Biochemist: A histidine stands out on the helical face of our target, one turn from a leucine and a valine, with charged residues all around. The target is PTS lactose/cellobiose transporter subunit IIA from Dielma fastidiosa, and the binder is an antibody Fv.

Target: MGIEKGFEIILHAGNAKSMALESIAFAETNEFEKAKQELEKADKELVLAHQVHKDILDLLANGQKIDVDLILAHALDHLSSAELICILAQKFIHLYERIGGK

Starting Fv: VH: QVHLVQSGSELKKPGASVKVSCKASGYLFALLTIKWVRQAPGQGLEWMGWIDADTGKLAYAQGFTGRFVFSLDTSVDTAFLEISSLKTEDTGIYYCATSLSLPGEFFPLDYPSEQVWGRGTLVTVSS VL: QSVLTQPPSASGTPGQSVNISCSGSSSIDPFSKRYWYQQLPGTAPKLLIYRNEYRASGVPDRFSGSKSDTSASLAISGLRSEDEADYYCATWDESLGSLLFGGGTKLTVL

The two are predicted to dock like this:
């Protein structure tokens, strides 16, 4: 249970991080429509990762025992960092828009 | 599976205080963020703010930073809304609602794929 | 005073489709997400759509959300009489730390 869910979170959170970093790269070259599109793709991956995480929390809340192993703990680190990177990517896109005249 | 049971209707005079309760069950209380929403008669929904059941961290929406106090009693898995110095315009239905909160998440309120709402508490303030 | 503007009413006939619009003011961050709530008469609100387009648990797929720039739309296909309700759009405003609701749309199913 935990290993399979952990791998799924790692996959989607990792995709979200890569897409968010690519959105910043597009913003650095004033490709703002591509930057926004890439960040929306990142958000879709982040939604999927959160859905898996919620499934784990529902099991916990219903009294089921979940074995937390190193893979699951690592997966939750990926989810948290993916959330942060997506937030920062939005701020970087805004910043580059202001610098580049929009 | 999570259930929110709110306290019963209140009839109050201006200047009094009221304390609305919101008891959670069927879920680990520490995983919940309790949100408060007001609805005046015949009006739309108005966000009042939230309180995190794990840490007690809270935020009040603009306009609710004075007479409105959120609190918790974790020994009975209950959140409270206290309104002091009641005014007639405080009349309305006060809802509690919840979504999962996750320790360490930066924006736990942005992913509310599932929410549960209490049935609401009618507070009537009249002279 | 609402940064989200909805038509006050909408209507449709059973089996048809309806769209409810939600226009955001220019002050809204274009990355902000839209949420949709249903409130049946005499009941508490219920989350239908989160983060622009995702259906909440248990919401049938005839409900769908979309967003373009600062504007969003809730589409309801295959209208049923039980869909008669008030519908609210909302957005999370990070700078205020608040969920901002639109004024609501009363849907009538004729």
């Amino acid at each position: 249970m935990g290993i399979e869910k952990g791998f799924e979170i790692i996959l989607h959170a990792g995709n979200a991080k890569s897409m968010a970093l690519e959105s910043i790269a597009f913003a650095e070259t004033n490709e703002f429509e591509k930057a926004k599109q890439e960040l929306e793709k990142a958000d879709k991956e982040l939604v999927l990762a959160h859905q898996v995480h919620k499934d784990i929390l529902d099991l916990l809340a219903n009294g089921q025992k979940i074995d937390v192993d190193l893979i699951l703990a690592h997966a939750l680190d990926h989810l948290s960092s993916a959330e942060l990177i997506c937030i920062l990517a939005q701020k970087f896109i805004h910043l580059y828009e202001r610098i580049g005249g929009k | 599976q999570v259930h929110l049971v709110q306290s019963g209707s209140e009839l109050k005079k201006p200047g009094a205080s009221v304390k609305v309760s919101c008891k959670a069950s069927g879920y680990l209380f520490a995983l919940l963020t309790i949100k408060w929403v007001r609805q005046a008669p015949g009006q739309g929904l108005e966000w009042m703010g939230w309180i995190d059941a794990d840490t007690g961290k809270l935020a009040y929406a603009q306009g609710f930073t004075g007479r409105f106090v959120f609190s918790l009693d974790t020994s009975v898995d209950t959140a409270f809304l206290e309104i002091s110095s009641l005014k007639t315009e405080d009349t309305g239905i006060y809802y509690c609602a919840t979504s999962l909160s996750l320790p360490g998440e930066f924006f736990p309120l942005d992913y509310p794929s599932e929410q549960v709402w209490g049935r609401g508490t009618l507070v009537t303030v009249s002279s | 005073q609402s940064v989200l503007t909805q038509p006050p009413s909408a209507s449709g006939t059973p089996g048809q489709s309806v769209n409810i619009s939600c226009s955001g003011s220019s002050s809204i961050d274009p990355f902000s997400k839209r949420y949709w709530y249903q409130q049946l008469p005499g009941t508490a609100p219920k989350l239908l759509i989160y983060r622009n387009e995702y259906r909440a648990s248990g919401v049938p797929d005839r409900f769908s959300g979309s967003k373009s720039d600062t504007s969003a739309s809730l589409a309801i296909s295959g209208l049923r009489s039980e869909d008669e309700a008030d519908y609210y759009c909302a957005t999370w405003d990070e700078s205020l730390g608040s969920l901002l609701f639109g004024g609501g749309t009363k849907l009538t199913v004729l």

Structural biologist: Every structure and binding effect here is computed, not measured. Numbering runs sequentially along each chain. I call binder residues heavy or light, and the rest are the target's.

Biochemist: In the first round, is heavy L31→F/heavy Y111→R likely to strengthen binding?

Structural biologist: No, it probably weakens it greatly. Heavy Y111, in CDR-H3, lies against L46, V47 and H50. Arginine keeps H50 and makes a salt bridge with E83, but leaves the two nonpolar residues, which may cost more than the charge repays. Heavy F31, in CDR-H1, trades L57 for L60.

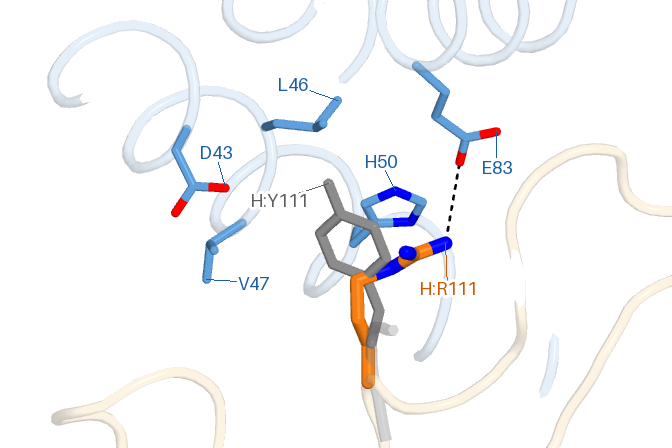
Heavy Y111→R near L46, V47, H50 and E83, with the old side chain gray, the new one orange and target residues blue. The close-ups each come from a single predicted structure, whose polar contacts are dashed; the text counts only contacts that most of the models share.

Biochemist: Is heavy L28→H/heavy Y111→L/light D29→E/light R51→H an upgrade?

Structural biologist: No, a large predicted downgrade, with no reliable pose to interpret. The old residues supplied heavy L28's contact with L60 and A61, the heavy Y111 patch, light D29's hydrogen bond to H94 and light R51's salt bridge with D43.

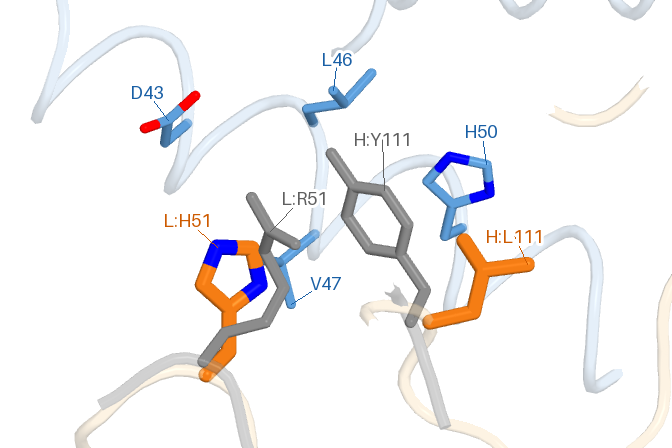
Heavy Y111→L/light R51→H beside D43, L46, V47 and H50.

Biochemist: Does heavy L102→Y/light Y54→I hurt binding?

Structural biologist: Yes, it is predicted to hurt. Heavy L102, in CDR-H3, touches H53 and L57, whereas tyrosine leaves L57 for H50, H53 and E83. In CDR-L2, the smaller light I54 holds V47 but loses K44. Either change could be responsible.

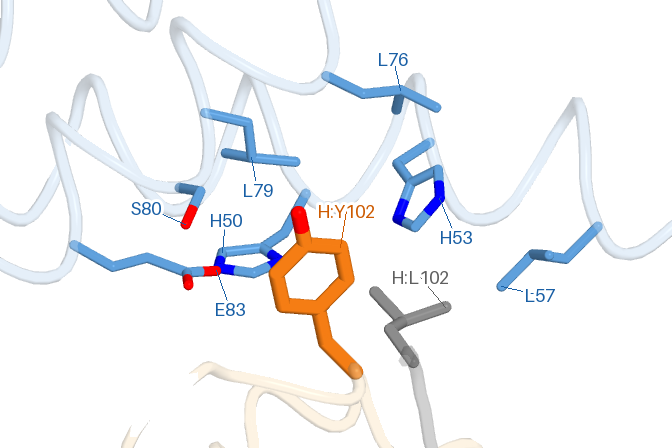
Heavy L102→Y among H50, H53, L57 and E83.

Biochemist: Rank heavy Y111→E/light P30→N against the running best.

Structural biologist: The running best, still the starting design, is predicted to bind more strongly. Glutamate makes none of the tyrosine's contacts, plausibly because a carboxylate suits leucine and valine poorly. Light N30, in CDR-L1, only grazes K36.

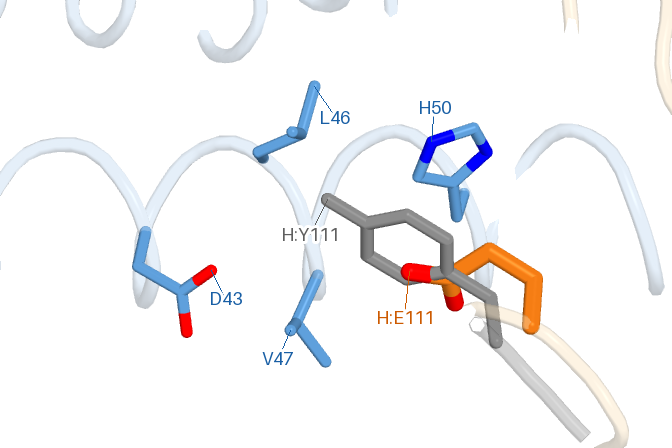
Heavy Y111→E with L46, V47 and H50.

Biochemist: How would you categorise heavy Y27→A/heavy F107→L/light K33→R/light E53→Y?

Structural biologist: Strongly affinity-reducing, by prediction. In CDR-H1, alanine cannot make heavy Y27's hydrogen bond to D58. Heavy L107 loses I87, and light R33 loses the lysine's salt bridge with D43. Light Y53 gains a hydrogen bond to E40, apparently too little in return.

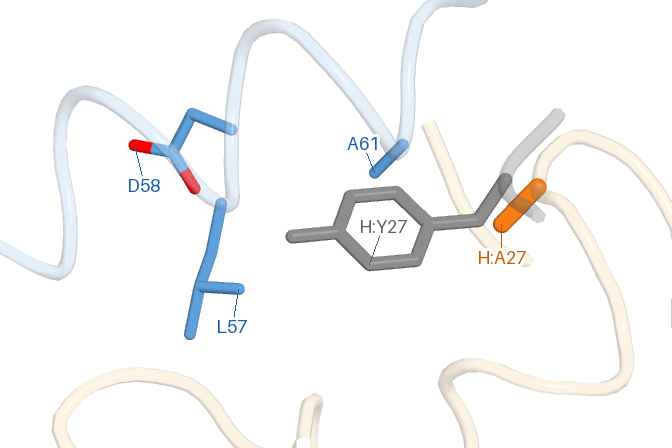
Heavy Y27→A next to L57, D58 and A61.

Biochemist: Is heavy Y27→T/light Y50→H likely to strengthen binding?

Structural biologist: No, it probably weakens it a great deal. Threonine still meets A61 but seems too short to reach D58. Light Y50, a framework residue, hydrogen-bonds to Q51, while histidine there makes no lasting contact.

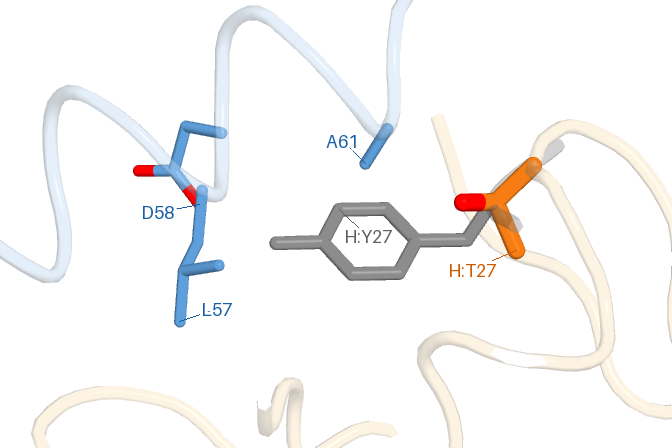
Heavy Y27→T alongside L57, D58 and A61.

Biochemist: Is heavy L28→I/heavy T33→V/heavy L102→Y/heavy E114→D an upgrade?

Structural biologist: No, more of a predicted sidegrade, and it isn't kept. Heavy I28 only brushes L60, and heavy position 33 stays off the target. Heavy Y102 rests on H50, H53 and L79. Heavy D114 preserves the salt bridge with K54 without crowding the like-charged D58, so small gains and losses may cancel.

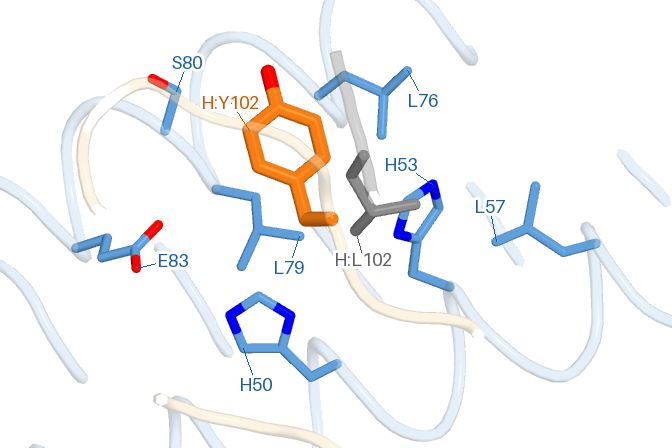
Heavy L102→Y with H50, H53, L57 and L79.

Biochemist: Does heavy Y27→H/light R51→Y hurt binding?

Structural biologist: Yes, badly, according to the prediction. Heavy H27 keeps A61 but not the hydrogen bond to D58. Light Y51 leans on V47 and gives up the salt bridge with D43. Both acids lose a partner, which may explain the drop.

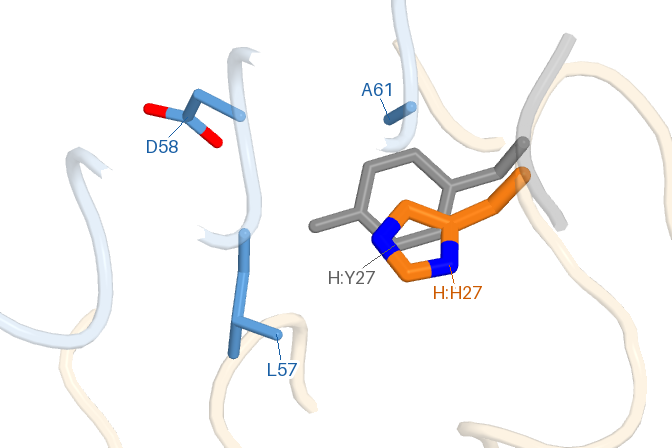
Heavy Y27→H facing L57, D58 and A61.

Biochemist: Which binds more strongly, heavy L102→W/heavy E105→S/light F31→G/light R51→K or the running best?

Structural biologist: The running best, by a wide predicted margin, and the variant's placement is too uncertain to read. I suspect the glycine, since light F31 in CDR-L1 nestles among K36, L39, Q90, I93 and H94, but nothing isolates it.

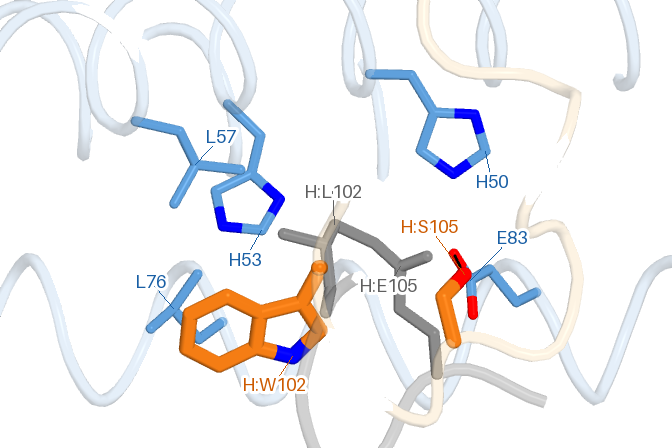
Heavy L102→W/heavy E105→S near H50, H53, L57 and E83.

Biochemist: Categorise heavy Y27→L/heavy L28→F.

Structural biologist: Affinity-neutral in the prediction, so the running best stays. Heavy L27 skims L60 and A61, heavy F28 has no stable contact, and light D29 picks up a hydrogen bond to Q90. The contacts don't explain the tie, but the bond to D58 looks dispensable here.

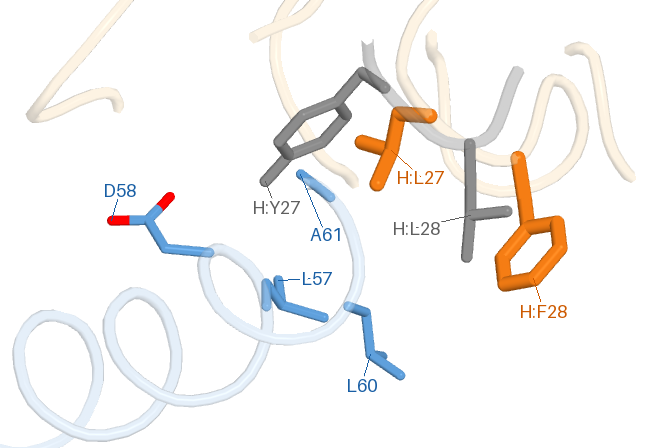
Heavy Y27→L/heavy L28→F by L57, D58, L60 and A61.

Biochemist: Is heavy E105→H/light F31→Y/light Y50→N/light Y54→S likely to strengthen binding?

Structural biologist: No, it probably weakens it sharply. Heavy H105 removes a repulsion with E83, and light Y31 hydrogen-bonds to E97, but that ring leaves L39 and H94. Light N50 loses Q51, and light S54 hardly reaches V47. The lost aromatic contacts may outweigh the polar gains.

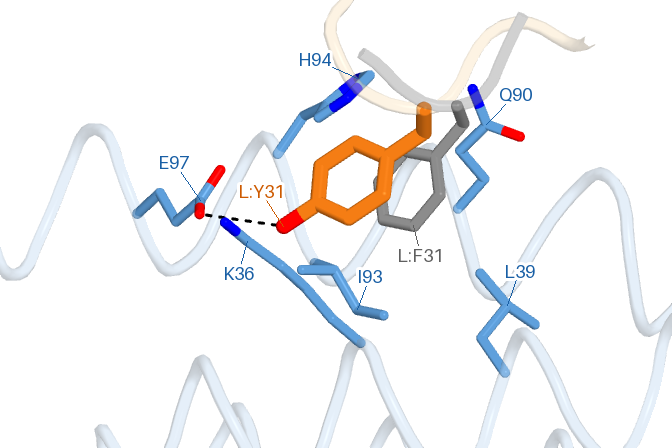
Light F31→Y amid K36, L39, Q90, I93, H94 and E97.

Biochemist: Is heavy L102→Q/light P30→E an upgrade?

Structural biologist: Yes, a predicted upgrade, and it becomes the running best. Where proline made no steady contact, light E30 lies along K36 and forms a salt bridge, despite E97 nearby. Heavy Q102 gives up H53 and L57 and just grazes H50. The bridge is the likelier cause, though the two replacements arrive together.

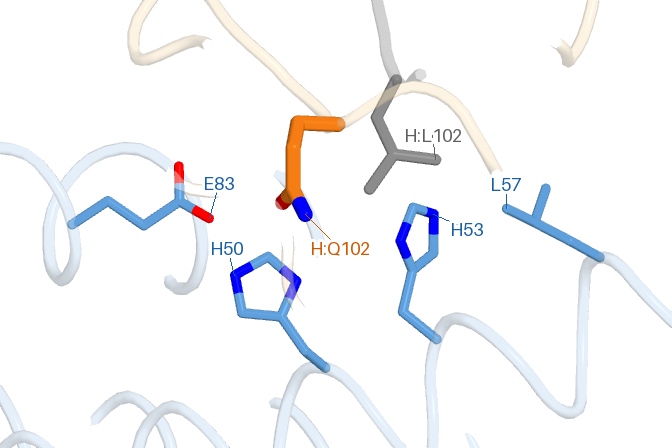
Heavy L102→Q with H50, H53, L57 and E83.

Biochemist: Does heavy Y27→G/heavy L31→M/heavy Y111→T/light Y54→I hurt binding?

Structural biologist: Yes, the prediction says it does. All three heavy positions lose their contacts, and the pose shifts. Light I54 adds H50 and light R51 reaches L46, H50 and E83, but heavy E114's salt bridge with K54 goes.

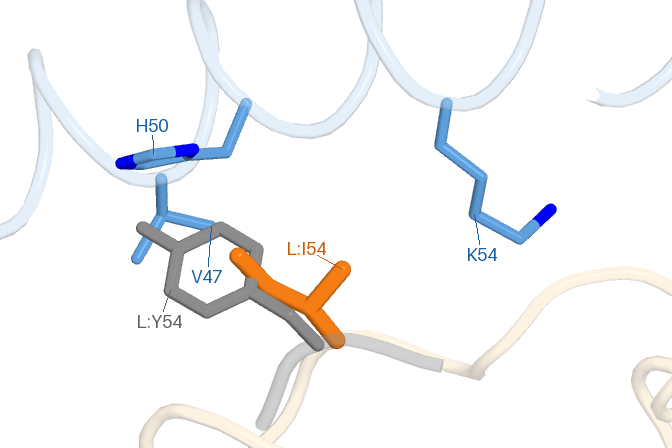
Light Y54→I near V47, H50 and K54, with the old binder laid onto the new pose.

Biochemist: Rank heavy Q102→R/heavy P103→D/heavy S113→P/light D29→G against the running best.

Structural biologist: The running best is predicted to be stronger. Heavy R102 gains a salt bridge with E83, but the other new residues stay clear of the target, and nonpolar contacts slip, including heavy L31 on L57 and heavy F106 on I87. Moving prolines may reshape CDR-H3.

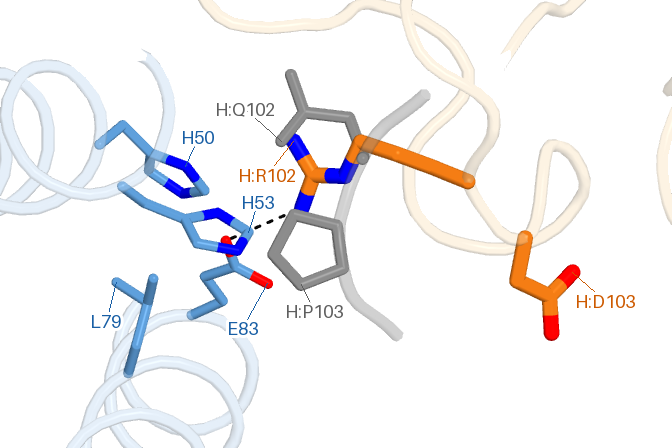
Heavy Q102→R/heavy P103→D near H50, H53, L79 and E83.

Biochemist: What category fits heavy Y27→I/heavy F106→E/light E30→D/light R51→H?

Structural biologist: Affinity-reducing, as modelled. Light D30 keeps the bridge to K36 and hydrogen-bonds to H94. However, heavy E106 abandons L84 and I87, nonpolar partners better suited to phenylalanine. Light H51 loses D43, and heavy I27 loses D58.

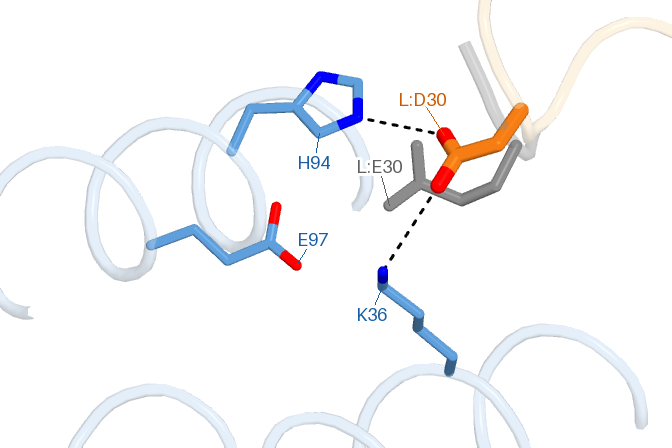
Light E30→D beside K36, H94 and E97.

Biochemist: Is heavy Y111→L/light Y54→L likely to strengthen binding?

Structural biologist: No, it probably weakens it. Heavy L111 doesn't hold L46, V47 or H50, so being nonpolar seems insufficient. The pose shifts, light L54 moves from V47 to H50, and CDR-H1 loses contacts with L57, L60 and A61.

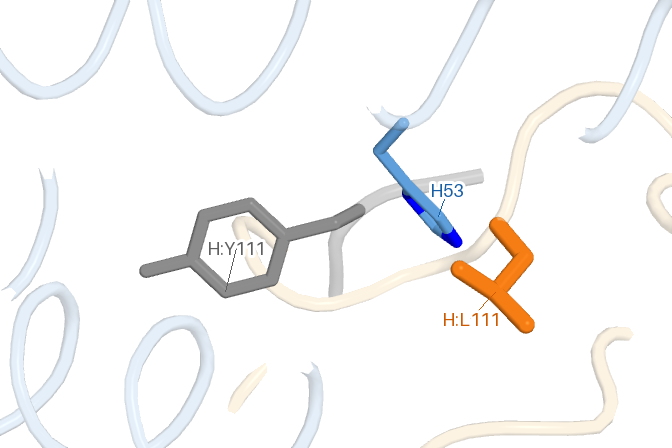
Heavy Y111→L with H53, the old binder laid onto the new pose.

Biochemist: Is heavy P103→S/heavy Y111→F an upgrade?

Structural biologist: No, the prediction makes it a sidegrade, and it isn't carried forward. Phenylalanine keeps L46, V47 and H50, suggesting that the ring matters more than the hydroxyl. Heavy position 103 stays off the target either way.

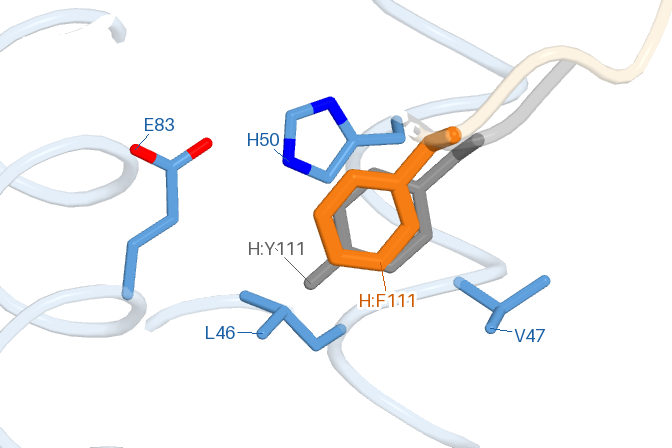
Heavy Y111→F against L46, V47 and H50.

Biochemist: Does heavy L100→R/heavy G104→S/heavy E114→D/light Y54→H hurt binding?

Structural biologist: No, it is predicted to help, and it becomes the running best. Heavy L100 only brushed the target, while arginine forms a salt bridge with D58, despite K54 close by. Heavy S104 adds a hydrogen bond to E83. Heavy D114 touches K54 without the old salt bridge, light H54 keeps V47, and light E53 pairs with K44. New polar partners plausibly drive the gain, but no single replacement can be credited.

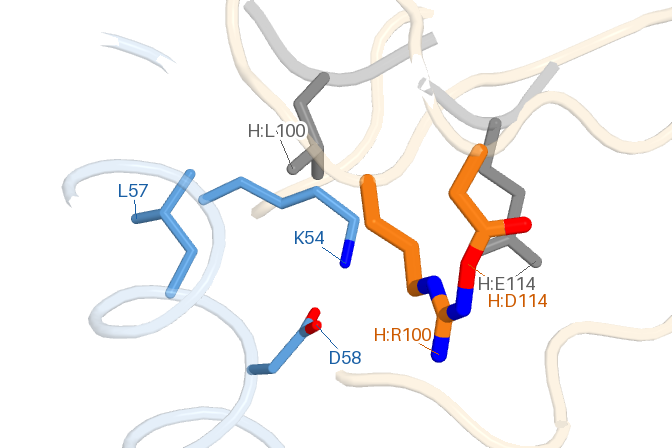
Heavy L100→R/heavy E114→D around K54, L57 and D58.

Biochemist: Which design comes out best overall?

Structural biologist: That one, with a confidently modelled interface and far stronger predicted binding than the start. It carries heavy L100→R/heavy L102→Q/heavy G104→S/heavy E114→D/light P30→E/light Y54→H.

Final Fv: VH: QVHLVQSGSELKKPGASVKVSCKASGYLFALLTIKWVRQAPGQGLEWMGWIDADTGKLAYAQGFTGRFVFSLDTSVDTAFLEISSLKTEDTGIYYCATSRSQPSEFFPLDYPSDQVWGRGTLVTVSS VL: QSVLTQPPSASGTPGQSVNISCSGSSSIDEFSKRYWYQQLPGTAPKLLIYRNEHRASGVPDRFSGSKSDTSASLAISGLRSEDEADYYCATWDESLGSLLFGGGTKLTVL

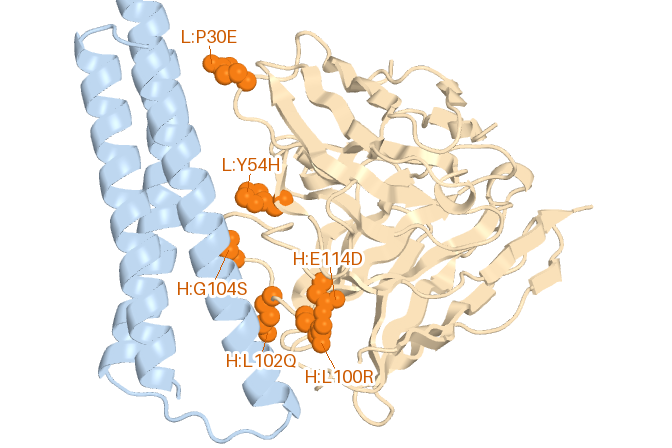
The final complex, target pale blue and binder pale orange, with side chains that differ from the start as orange spheres.

Biochemist: So what does this target want from a binder?

Structural biologist: The predictions favor aromatic rings on its nonpolar patches: tyrosine or phenylalanine at heavy 111 over L46, V47 and H50, heavy F106 and F107 around L84 and I87, and light F31 by L39 and I93. Heavy Y27 suits D58 and A61, although one leucine variant holds level.

Around those rings, they favor complementary polar partners: light E30 for K36, light R51 for D43, light E53 for K44, heavy R100 for D58 and heavy S104 for E83. Since replacements always come in groups, each assignment is an inference. The predictions argue against non-aromatic residues at heavy 111, against giving up light R51, and against buying a salt bridge at the cost of nonpolar contact.